User: This antibody Fv covers a patch of helix, loop and neighbouring strands on glycine cleavage system H protein from Saccharomycetales.

The target sequence is: MFSSIAKSSTILSRSSFRLFLRAQSTNALTKTQLPFAYSPTGPASIKYTTQHEWLATHSDKTTFLGITKYAADALGDATYIELPEIDTEVEAGDSISSVESVKSASEIYFPIKGTVVEVNENLIENPQLINIDPMGSGWIAKIKIDDEKDLVSKDLLELEQYENYLKNHTEE

The starting design is: VH: QVQLQESGPGLVKPSETLSLTCTVSGGSISGRNLIWTWIRQSPGKGLEWIGHIIQGKYPSYNPSLKSRLTISIDTSKTQFSLKLSSVTAADTAIYYCVRADIGGKTNIWGQGTMVTVSS VL: DIQMTQSPSSLSASVGDRVTITCQASQDVYGFLNWYQQKPGKAPKLLIYDASKLQTGVPSRFSGSGSGTDFTFTISSLQPEDIATYFCQHRVWGTRAFGGGTKVEIK

Modelled complex:
């Protein structure tokens, strides 16, 4: 059996069991992922929306935007993404991107005011990065926000609040 | 069945512009999930990606060629094209056009066309 | 730019031998790496996409493995018709780059 199947057998037996017992939230941004490591001290703010976006804002007001692991799983394997243009001005609540799978299509919103300064162009030809690494290499856009005070909103959740939101809404 | 055919002059003088066209038959060129690609092959450099274009998006170019390179798509003629300005002997190669899917699962190659840059 | 370092540049092996070719990327390409076969006078042919997935119609003696920066291509039992040059290629960040190629010959 020399095809692509054989390489994963030894990983499954021990890694899966220990990961289950020691799992952290899969919607969490970790310190080795680019949206965290972009600055030396990491983001000043990490927020979530009930539309399943995450925002990681650094002290220079650069905010990484993506979708959560939960949203990526619910979407299914991404086949296409429409990315915003650089220099687009964003109003609070604007749809700035859309992503499609064979299963569904979703708009991606940004909850506060800012300007698009960079997009993840790897997603144009490899949209499945959204599913493979939604909190890391699957980031969608960098948005320079106008005012950090906009991050102080009851509509923006911390990780624990977002996880509680998921528990209360995913059983339906 | 989809077929790709390169066309253009086989001989180009130094400092002039190399212009190639890829004609697509047996299929559409307007799909948003298709990547229209130019690749060349020379004895000294092997296979070299030149650039590509997705319908409705800006082209992507090899940084080493970007300043001399234009790739465009003409949906009305079911063609896409390559223009490479200020050519030198280093641009002598077999030039291929290629259709690939987004996600990289399949590709279709033209037969290739030899281009020689010589006085 | 992501550079692809492919080795060896050439090899000779007997019919039935196991052949292994490696490819190293200068940066993470995840699993977005393809393997091509090129016979003399022909356009390259895609054998393996996304590191390990076999293209339709390609014999099962061909396989690929790896992720990140280090990739391996294997012919489990070399056949006379496998005389060719083999290339790896990444496809991340809106760009492409090929390895330098490996010429495979029969002893």
């Amino acid at each position: 059996m020399f095809s692509s199947i054989a390489k994963s057998s030894t990983i499954l037996s021990r890694s899966s069991f220990r990961l289950f017992l020691r799992a952290q939230s899969t919607n969490a941004l970790t310190k080795t992922q680019l949206p965290f490591a972009y600055s030396p001290t990491g983001p000043a703010s990490i927020k979530y929306t009930t539309q399943h976006e995450w925002l990681a804002t650094h002290s220079d007001k650069t905010t990484f935007l993506g979708i959560t692991k939960y949203a990526a799983d619910a979407l299914g394997d991404a086949t296409y993404i429409e990315l915003p243009e650089i220099d687009t001005e964003v109003e609070a609540g604007d749809s700035i991107s859309s992503v499609e799978s064979v299963k569904s299509a979703s708009e991606i919103y940004f909850p506060i005011k800012g300007t698009v300064v960079e997009v993840n162009e790897n997603l144009i030809e490899n949209p499945q990065l959204i599913n493979i690494d939604p909190m890391g290499s699957g980031w969608i856009a960098k948005i320079k926000i106008d005012d950090e005070k906009d991050l102080v909103s009851k509509d923006l959740l911390e990780l624990e609040q977002y996880e509680n939101y998921l528990k209360n809404h995913t059983e339906e | 069945q989809v077929q790709l055919q390169e066309s253009g002059p086989g001989l180009v003088k130094p400092s002039e512009t190399l212009s190639l066209t890829c004609t697509v038959s047996g299929g559409s060129i307007s799909g948003r999930n298709l990547i229209w690609t130019w690749i060349r092959q020379s004895p000294g450099k092997g296979l070299e990606w030149i650039g590509h274009i997705i319908q409705g998006k800006y082209p992507s170019y090899n940084p080493s060629l970007k300043s001399r390179l234009t790739i465009s798509i003409d949906t009305s003629k079911t063609q896409f094209s390559l223009k490479l300005s200020s050519v030198t002997a280093a641009d002598t190669a077999i030039y291929y056009c290629v259709r690939a899917d987004i996600g990289g699962k399949t590709n279709i190659w033209g037969q290739g066309t030899m281009v020689t840059v010589s006085s | 730019d992501i550079q692809m370092t492919q080795s060896p540049s050439s090899l000779s092996a007997s019919v039935g031998d196991r052949v292994t070719i490696t490819c190293q990327a200068s940066q993470d390409v995840y699993g977005f790496l393809n393997w091509y076969q090129q016979k003399p006078g022909k356009a390259p042919k895609l054998l393996i996409y996304d590191a390990s997935k076999l293209q339709t119609g390609v014999p099962s003696r061909f396989s690929g493995s790896g992720s990140g920066t280090d990739f391996t291509f294997t012919i489990s039992s070399l056949q006379p018709e496998d005389i060719a040059t083999y290339f790896c290629q990444h496809r991340v960040w809106g760009t492409r780059a090929f390895g330098g190629g490996t010429k495979v010959e029969i002893k």

What does it touch there?

Reply: The structures and binding effects here are all computed, not measured. Numbering is sequential along each chain; binder residues carry VH or VL, and the others are the target's.

Glu125 lies against VH Ile35 and VH Ile102, hydrogen bonds to VH His52 and forms a salt bridge with VL Arg96. The light chain covers Asn122, Asn126, Gln128, Leu129 and Ser137. On the strands, VH Arg32 and VH Lys57 reach Tyr80 and pair with Glu100 and Glu82, respectively.

User: VL Phe32, in CDR-L1, packs against Asn126, Gln128 and Leu129. Does VL F32Y make the binder stick better?

Reply: No, predicted binding is far worse. The candidate has no reliable placement on the target, so its contacts are unknown. Tyrosine adds only a hydroxyl, which may lack room or a hydrogen-bond partner here.

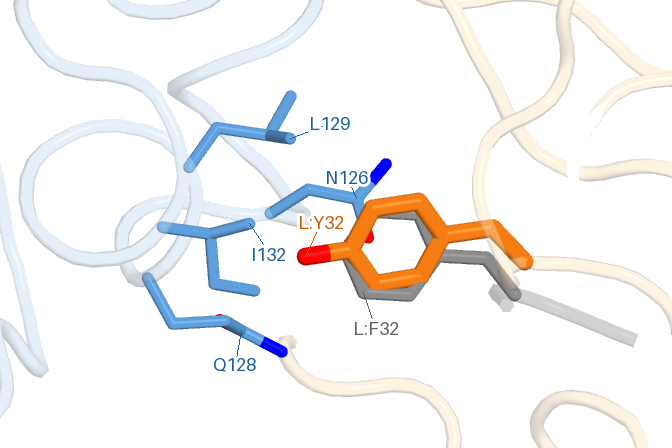
VL F32Y beside target Asn126, Gln128, Leu129 and Ile132, with the old side chain gray, the new one orange and the target's residues blue. The close-ups each come from a single predicted structure, whose polar contacts are dashed; the description keeps to bonds found in a majority of the models.

User: VH Ile102, in CDR-H3, rests on Glu125 and Pro127, while VL Val92, in CDR-L3, grazes Asn122 and Asn126. Does VH I102R + VL V92E make the binder less effective?

Reply: Yes, it is predicted to be far less effective, with no dependable bound arrangement. Arginine might seem to suit Glu125, but both mutations put a longer, charged side chain in place of a compact hydrophobic one. Either could be responsible.

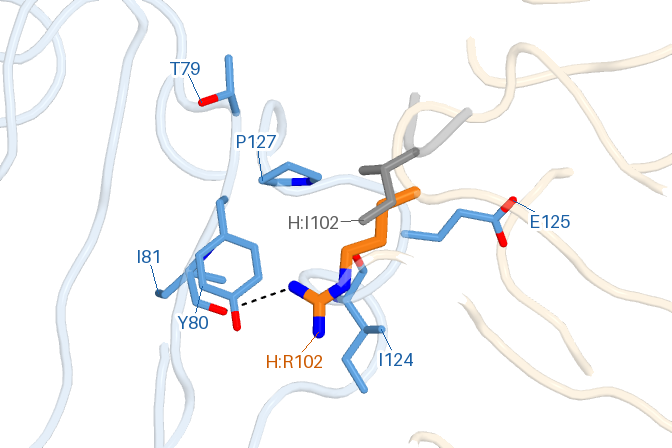
VH I102R with target residues including Tyr80, Ile124, Glu125 and Pro127.

User: VL Arg91, in CDR-L3, hydrogen bonds to Asn126 through both backbone and side chain. Is VL R91H predicted to improve on the starting design?

Reply: Yes, it is a predicted improvement and becomes the current lead. Histidine keeps those bonds. Elsewhere, VL Phe32 gains contact with Ile132, VL Asp50 hydrogen bonds to Gln128, and VH His52 packs against Glu125. The shorter side chain may let its neighbours settle closer to the target.

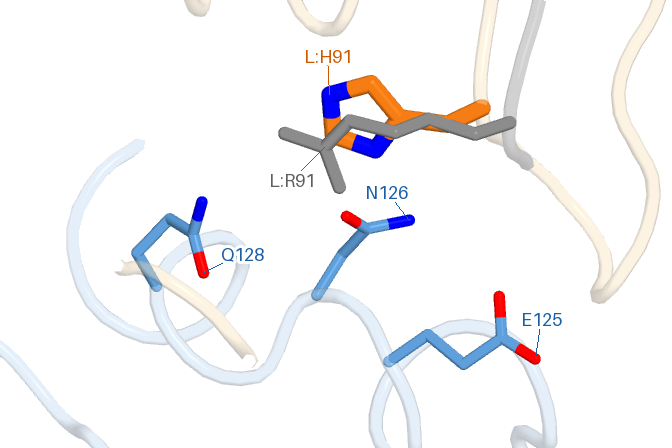
VL R91H near target Glu125, Asn126 and Gln128.

User: VL Phe32 now touches Asn126, Gln128, Leu129 and Ile132. How does VL F32A alter the interaction?

Reply: The modelled interaction is greatly diminished, and no trustworthy pose emerges. Alanine removes the ring, probably leaving a gap over those residues. Alongside the tyrosine result, this suggests a site that needs bulk without added polarity.

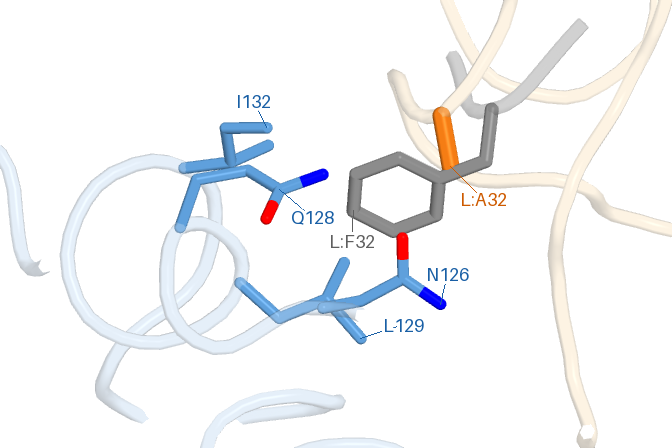
VL F32A facing target Asn126, Gln128, Leu129 and Ile132.

User: In CDR-H1, VH Arg32 contacts Tyr80 and Glu100, and VH Ile35 touches Glu125. VL Tyr30, in CDR-L1, lies on Leu129 and Ser137. Does VH R32N + VH I35E + VL Y30L tighten binding?

Reply: No, computed binding is far worse, and the binder's position becomes uncertain. The candidate gives up a salt bridge, puts a negative charge near Glu125 and removes an aromatic ring. Each could hurt, but their effects cannot be separated.

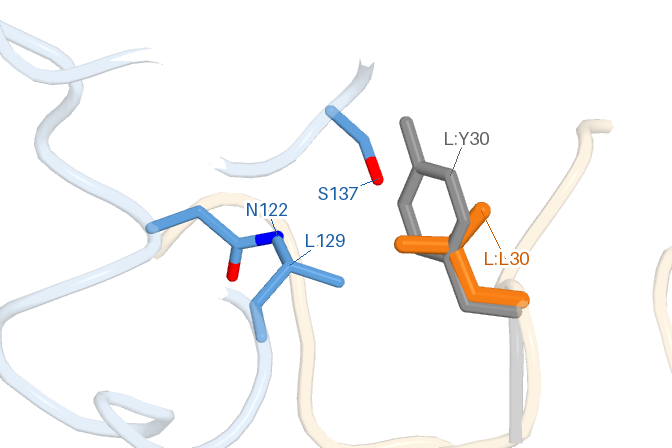
VL Y30L, laid onto the earlier design's pose, with target Asn122, Leu129 and Ser137.

User: VL Asp50, in CDR-L2, hydrogen bonds to Gln128. VL Trp93, in CDR-L3, packs on Asn122 and makes a backbone hydrogen bond with it. Does VL D50K + VL W93E weaken the binder?

Reply: No, it is expected to be about equally effective, so the current lead stays. VL Lys50 only brushes Asp77 and Gln128, while VL Glu93 keeps the backbone bond without the packing. Neither original side chain seems essential, though opposing effects could be cancelling.

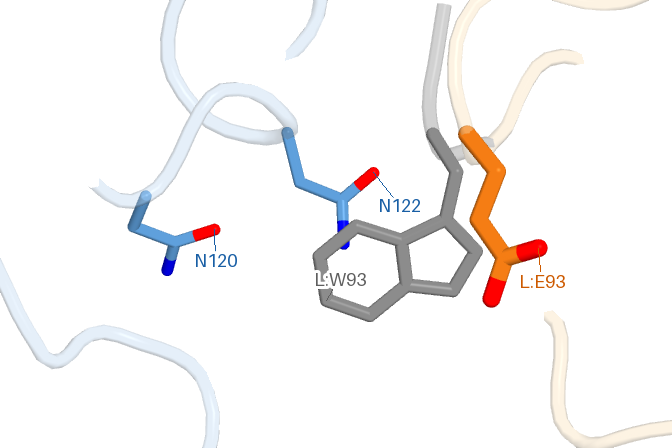
VL W93E beside target Asn120 and Asn122.

User: VH Ile54, in CDR-H2, skims Ile124 and Glu125, and VH Ile102 sits against Glu125 and Pro127. Is VH I54V + VH I102D an improvement on the current lead?

Reply: No, it is a predicted step backward. VH Val54 packs on Ile124, and VH Asp102 keeps the isoleucine's partners. VL Tyr30 gains a hydrogen bond to Ser137, and VL His91 gains bonding and packing with Glu125. However, VH His52 loses its hold on Glu125, and VL Asp50 its bond to Gln128. Repulsion between the new aspartate and Glu125 is a plausible cause, though the valine may contribute.

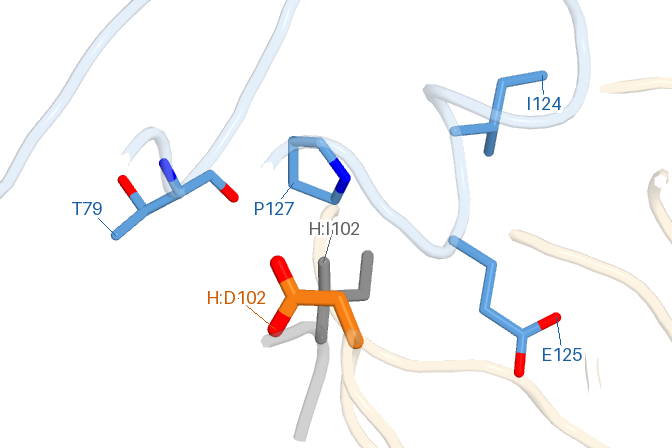
VH I102D among target Thr79, Ile124, Glu125 and Pro127.

User: VL His91 holds Asn126 by backbone and side-chain hydrogen bonds. What does VL H91K do to the interaction?

Reply: It leaves the predicted interaction essentially unaltered, and histidine stays. Lysine retains only the backbone bond, suggesting that the side-chain bond is dispensable. Arginine's bulky tip may therefore have been the drawback here, more than its charge.

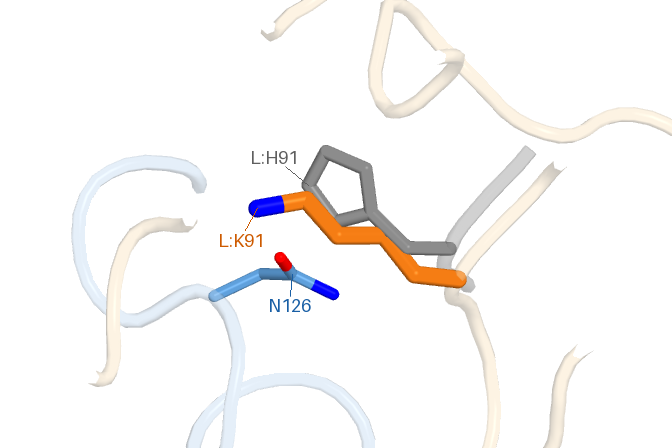
VL H91K next to target Asn126.

User: With VL His91 present, VL Phe32 covers Asn126, Gln128, Leu129 and Ile132. Does VL F32Y help binding in this setting?

Reply: No, predicted binding is again far worse, without a credible pose. The hydroxyl appears unwelcome whether arginine or histidine occupies VL position 91.

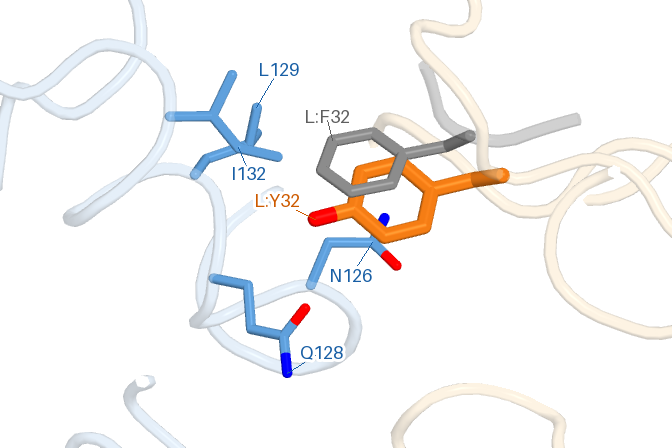
VL F32Y against target Asn126, Gln128, Leu129 and Ile132.

User: VL Gly31, in CDR-L1, has no consistent contact with the target. Does VL G31I make the binder less effective?

Reply: No, it is predicted to be more effective, and this candidate becomes the current lead. The isoleucine packs against Ile132, probably extending the hydrophobic contact beside VL Phe32 where glycine has no side chain to offer.

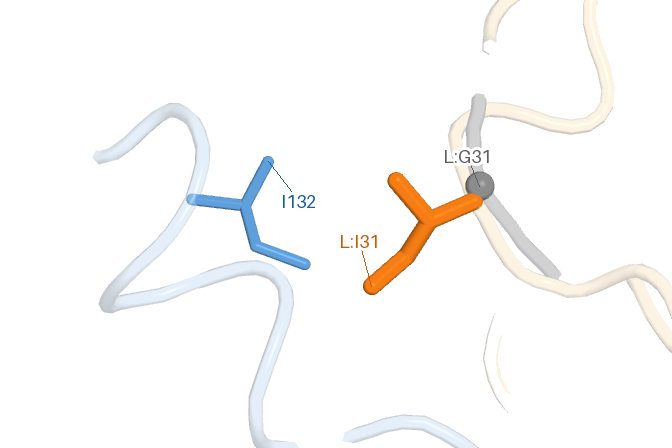
VL G31I with target Ile132.

User: VL Trp93 has its packing and backbone bond with Asn122, while nearby VL Thr95 makes no lasting target contact. Does VL W93D + VL T95Q improve on the current lead?

Reply: Yes, the prediction is an improvement, and both mutations carry forward. VL Asp93 makes a side-chain hydrogen bond to Asn122 in place of tryptophan's contacts, while VL Gln95 stays off the target. A short carboxylate may suit the asparagine amide, but an indirect effect of the glutamine remains possible.

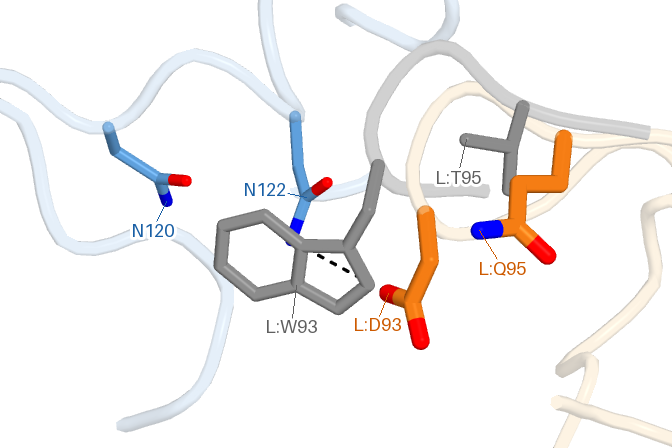
VL W93D + VL T95Q with target Asn120 and Asn122.

User: VL Val92 makes only glancing contact with Asn126. How does VL V92Q change the interaction?

Reply: The computed interaction stays about the same, so valine remains. Glutamine hydrogen bonds to Asn126, but VL Asp93 loses its bond to Asn122. The gain and loss may simply offset each other.

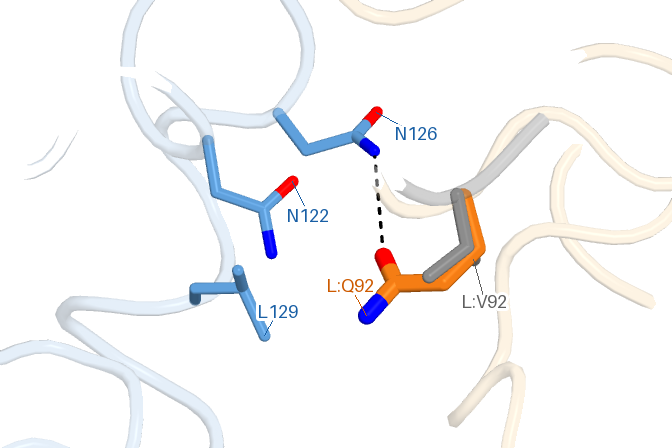
VL V92Q near target Asn122, Asn126 and Leu129.

User: VL Tyr30 packs against Leu129 and Ser137. Does VL Y30Q make the binder stick better?

Reply: No, predicted binding is worse. Glutamine still touches Leu129 and hydrogen bonds to Ser137, but the bond from VL Asp93 to Asn122 disappears. A flexible amide may be a poor substitute for the ring's broad packing surface.

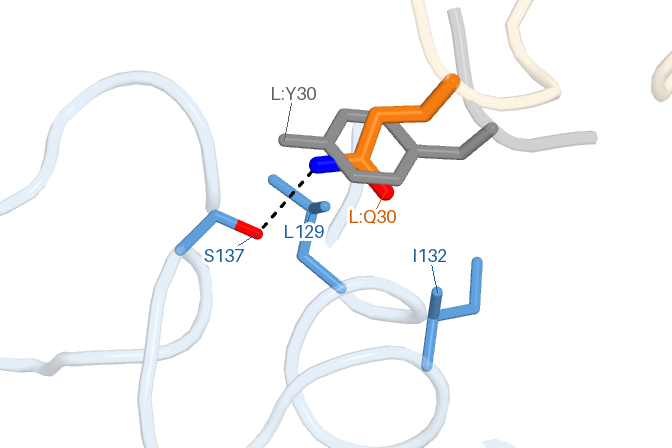
VL Y30Q beside target Leu129, Ile132 and Ser137.

User: VH Ile54 grazes Ile124 and Glu125, VH Gly104 in CDR-H3 has no stable contact, and VL Gly94 in CDR-L3 brushes Asn122 and Glu125. Does VH I54L + VH G104S + VL G94N weaken the binder?

Reply: No, it is modelled as more effective and becomes the current lead. VH Leu54 packs on Ile124, joined by VH Gln55 and VH Tyr58, and VH Lys105 hydrogen bonds to Gln128. VH Ile102 loses Pro127, VH Ser104 stays off the target, and VL Asn94 only skims Glu121 and Asn122. Fuller coverage of Ile124 may help, as may stiffer loops with the glycines replaced, but no single mutation can be credited.

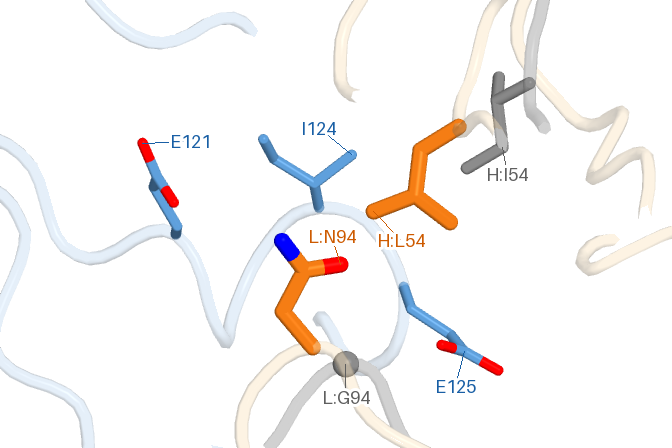
VH I54L + VL G94N with target Glu121, Ile124 and Glu125.

User: Which design is best overall, and what does this target want from a binder?

Reply: That candidate is best, carrying VH I54L + VH G104S + VL G31I + VL R91H + VL W93D + VL G94N + VL T95Q. It is predicted to bind far better than the start, with a confidently modelled interface.

Its sequence is: VH: QVQLQESGPGLVKPSETLSLTCTVSGGSISGRNLIWTWIRQSPGKGLEWIGHILQGKYPSYNPSLKSRLTISIDTSKTQFSLKLSSVTAADTAIYYCVRADIGSKTNIWGQGTMVTVSS VL: DIQMTQSPSSLSASVGDRVTITCQASQDVYIFLNWYQQKPGKAPKLLIYDASKLQTGVPSRFSGSGSGTDFTFTISSLQPEDIATYFCQHHVDNQRAFGGGTKVEIK

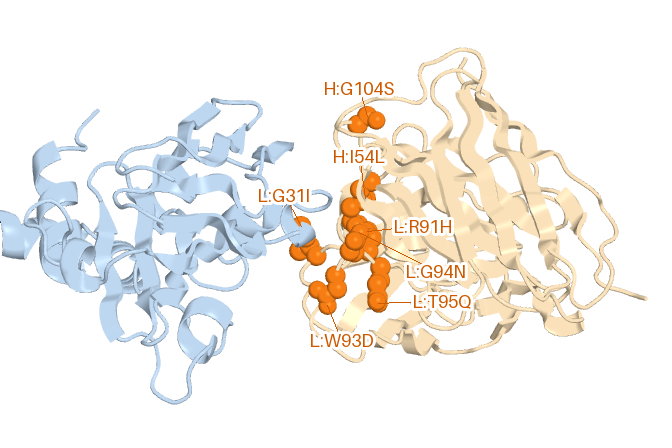
The whole final complex, with the target pale blue, the binder pale orange and side chains that differ from the start as orange spheres.

The predictions favor hydrophobic cover over Leu129 and Ile132: tyrosine at VL 30, isoleucine at VL 31 and, most clearly, phenylalanine at VL 32. They favor histidine at VL 91 beside Asn126, with lysine about as good. VL Asp93 at Asn122 and VH Leu54 at Ile124 also look suitable, although each arrives with other mutations.

Glu125 remains central, met by the charge of VL Arg96, a hydrogen bond from VL His91, and nonpolar packing from VH Ile35 and VH Ile102. VH Arg32 keeps its contacts with Tyr80 and Glu100.

The predictions argue against tyrosine or alanine at VL 32 and glutamine at VL 30. Less certainly, since the evidence comes from combined mutations, they discourage an acid at VH 35 and either charge at VH 102. A new hydrogen bond alone is no assurance of better predicted binding, especially when it costs packing or another bond.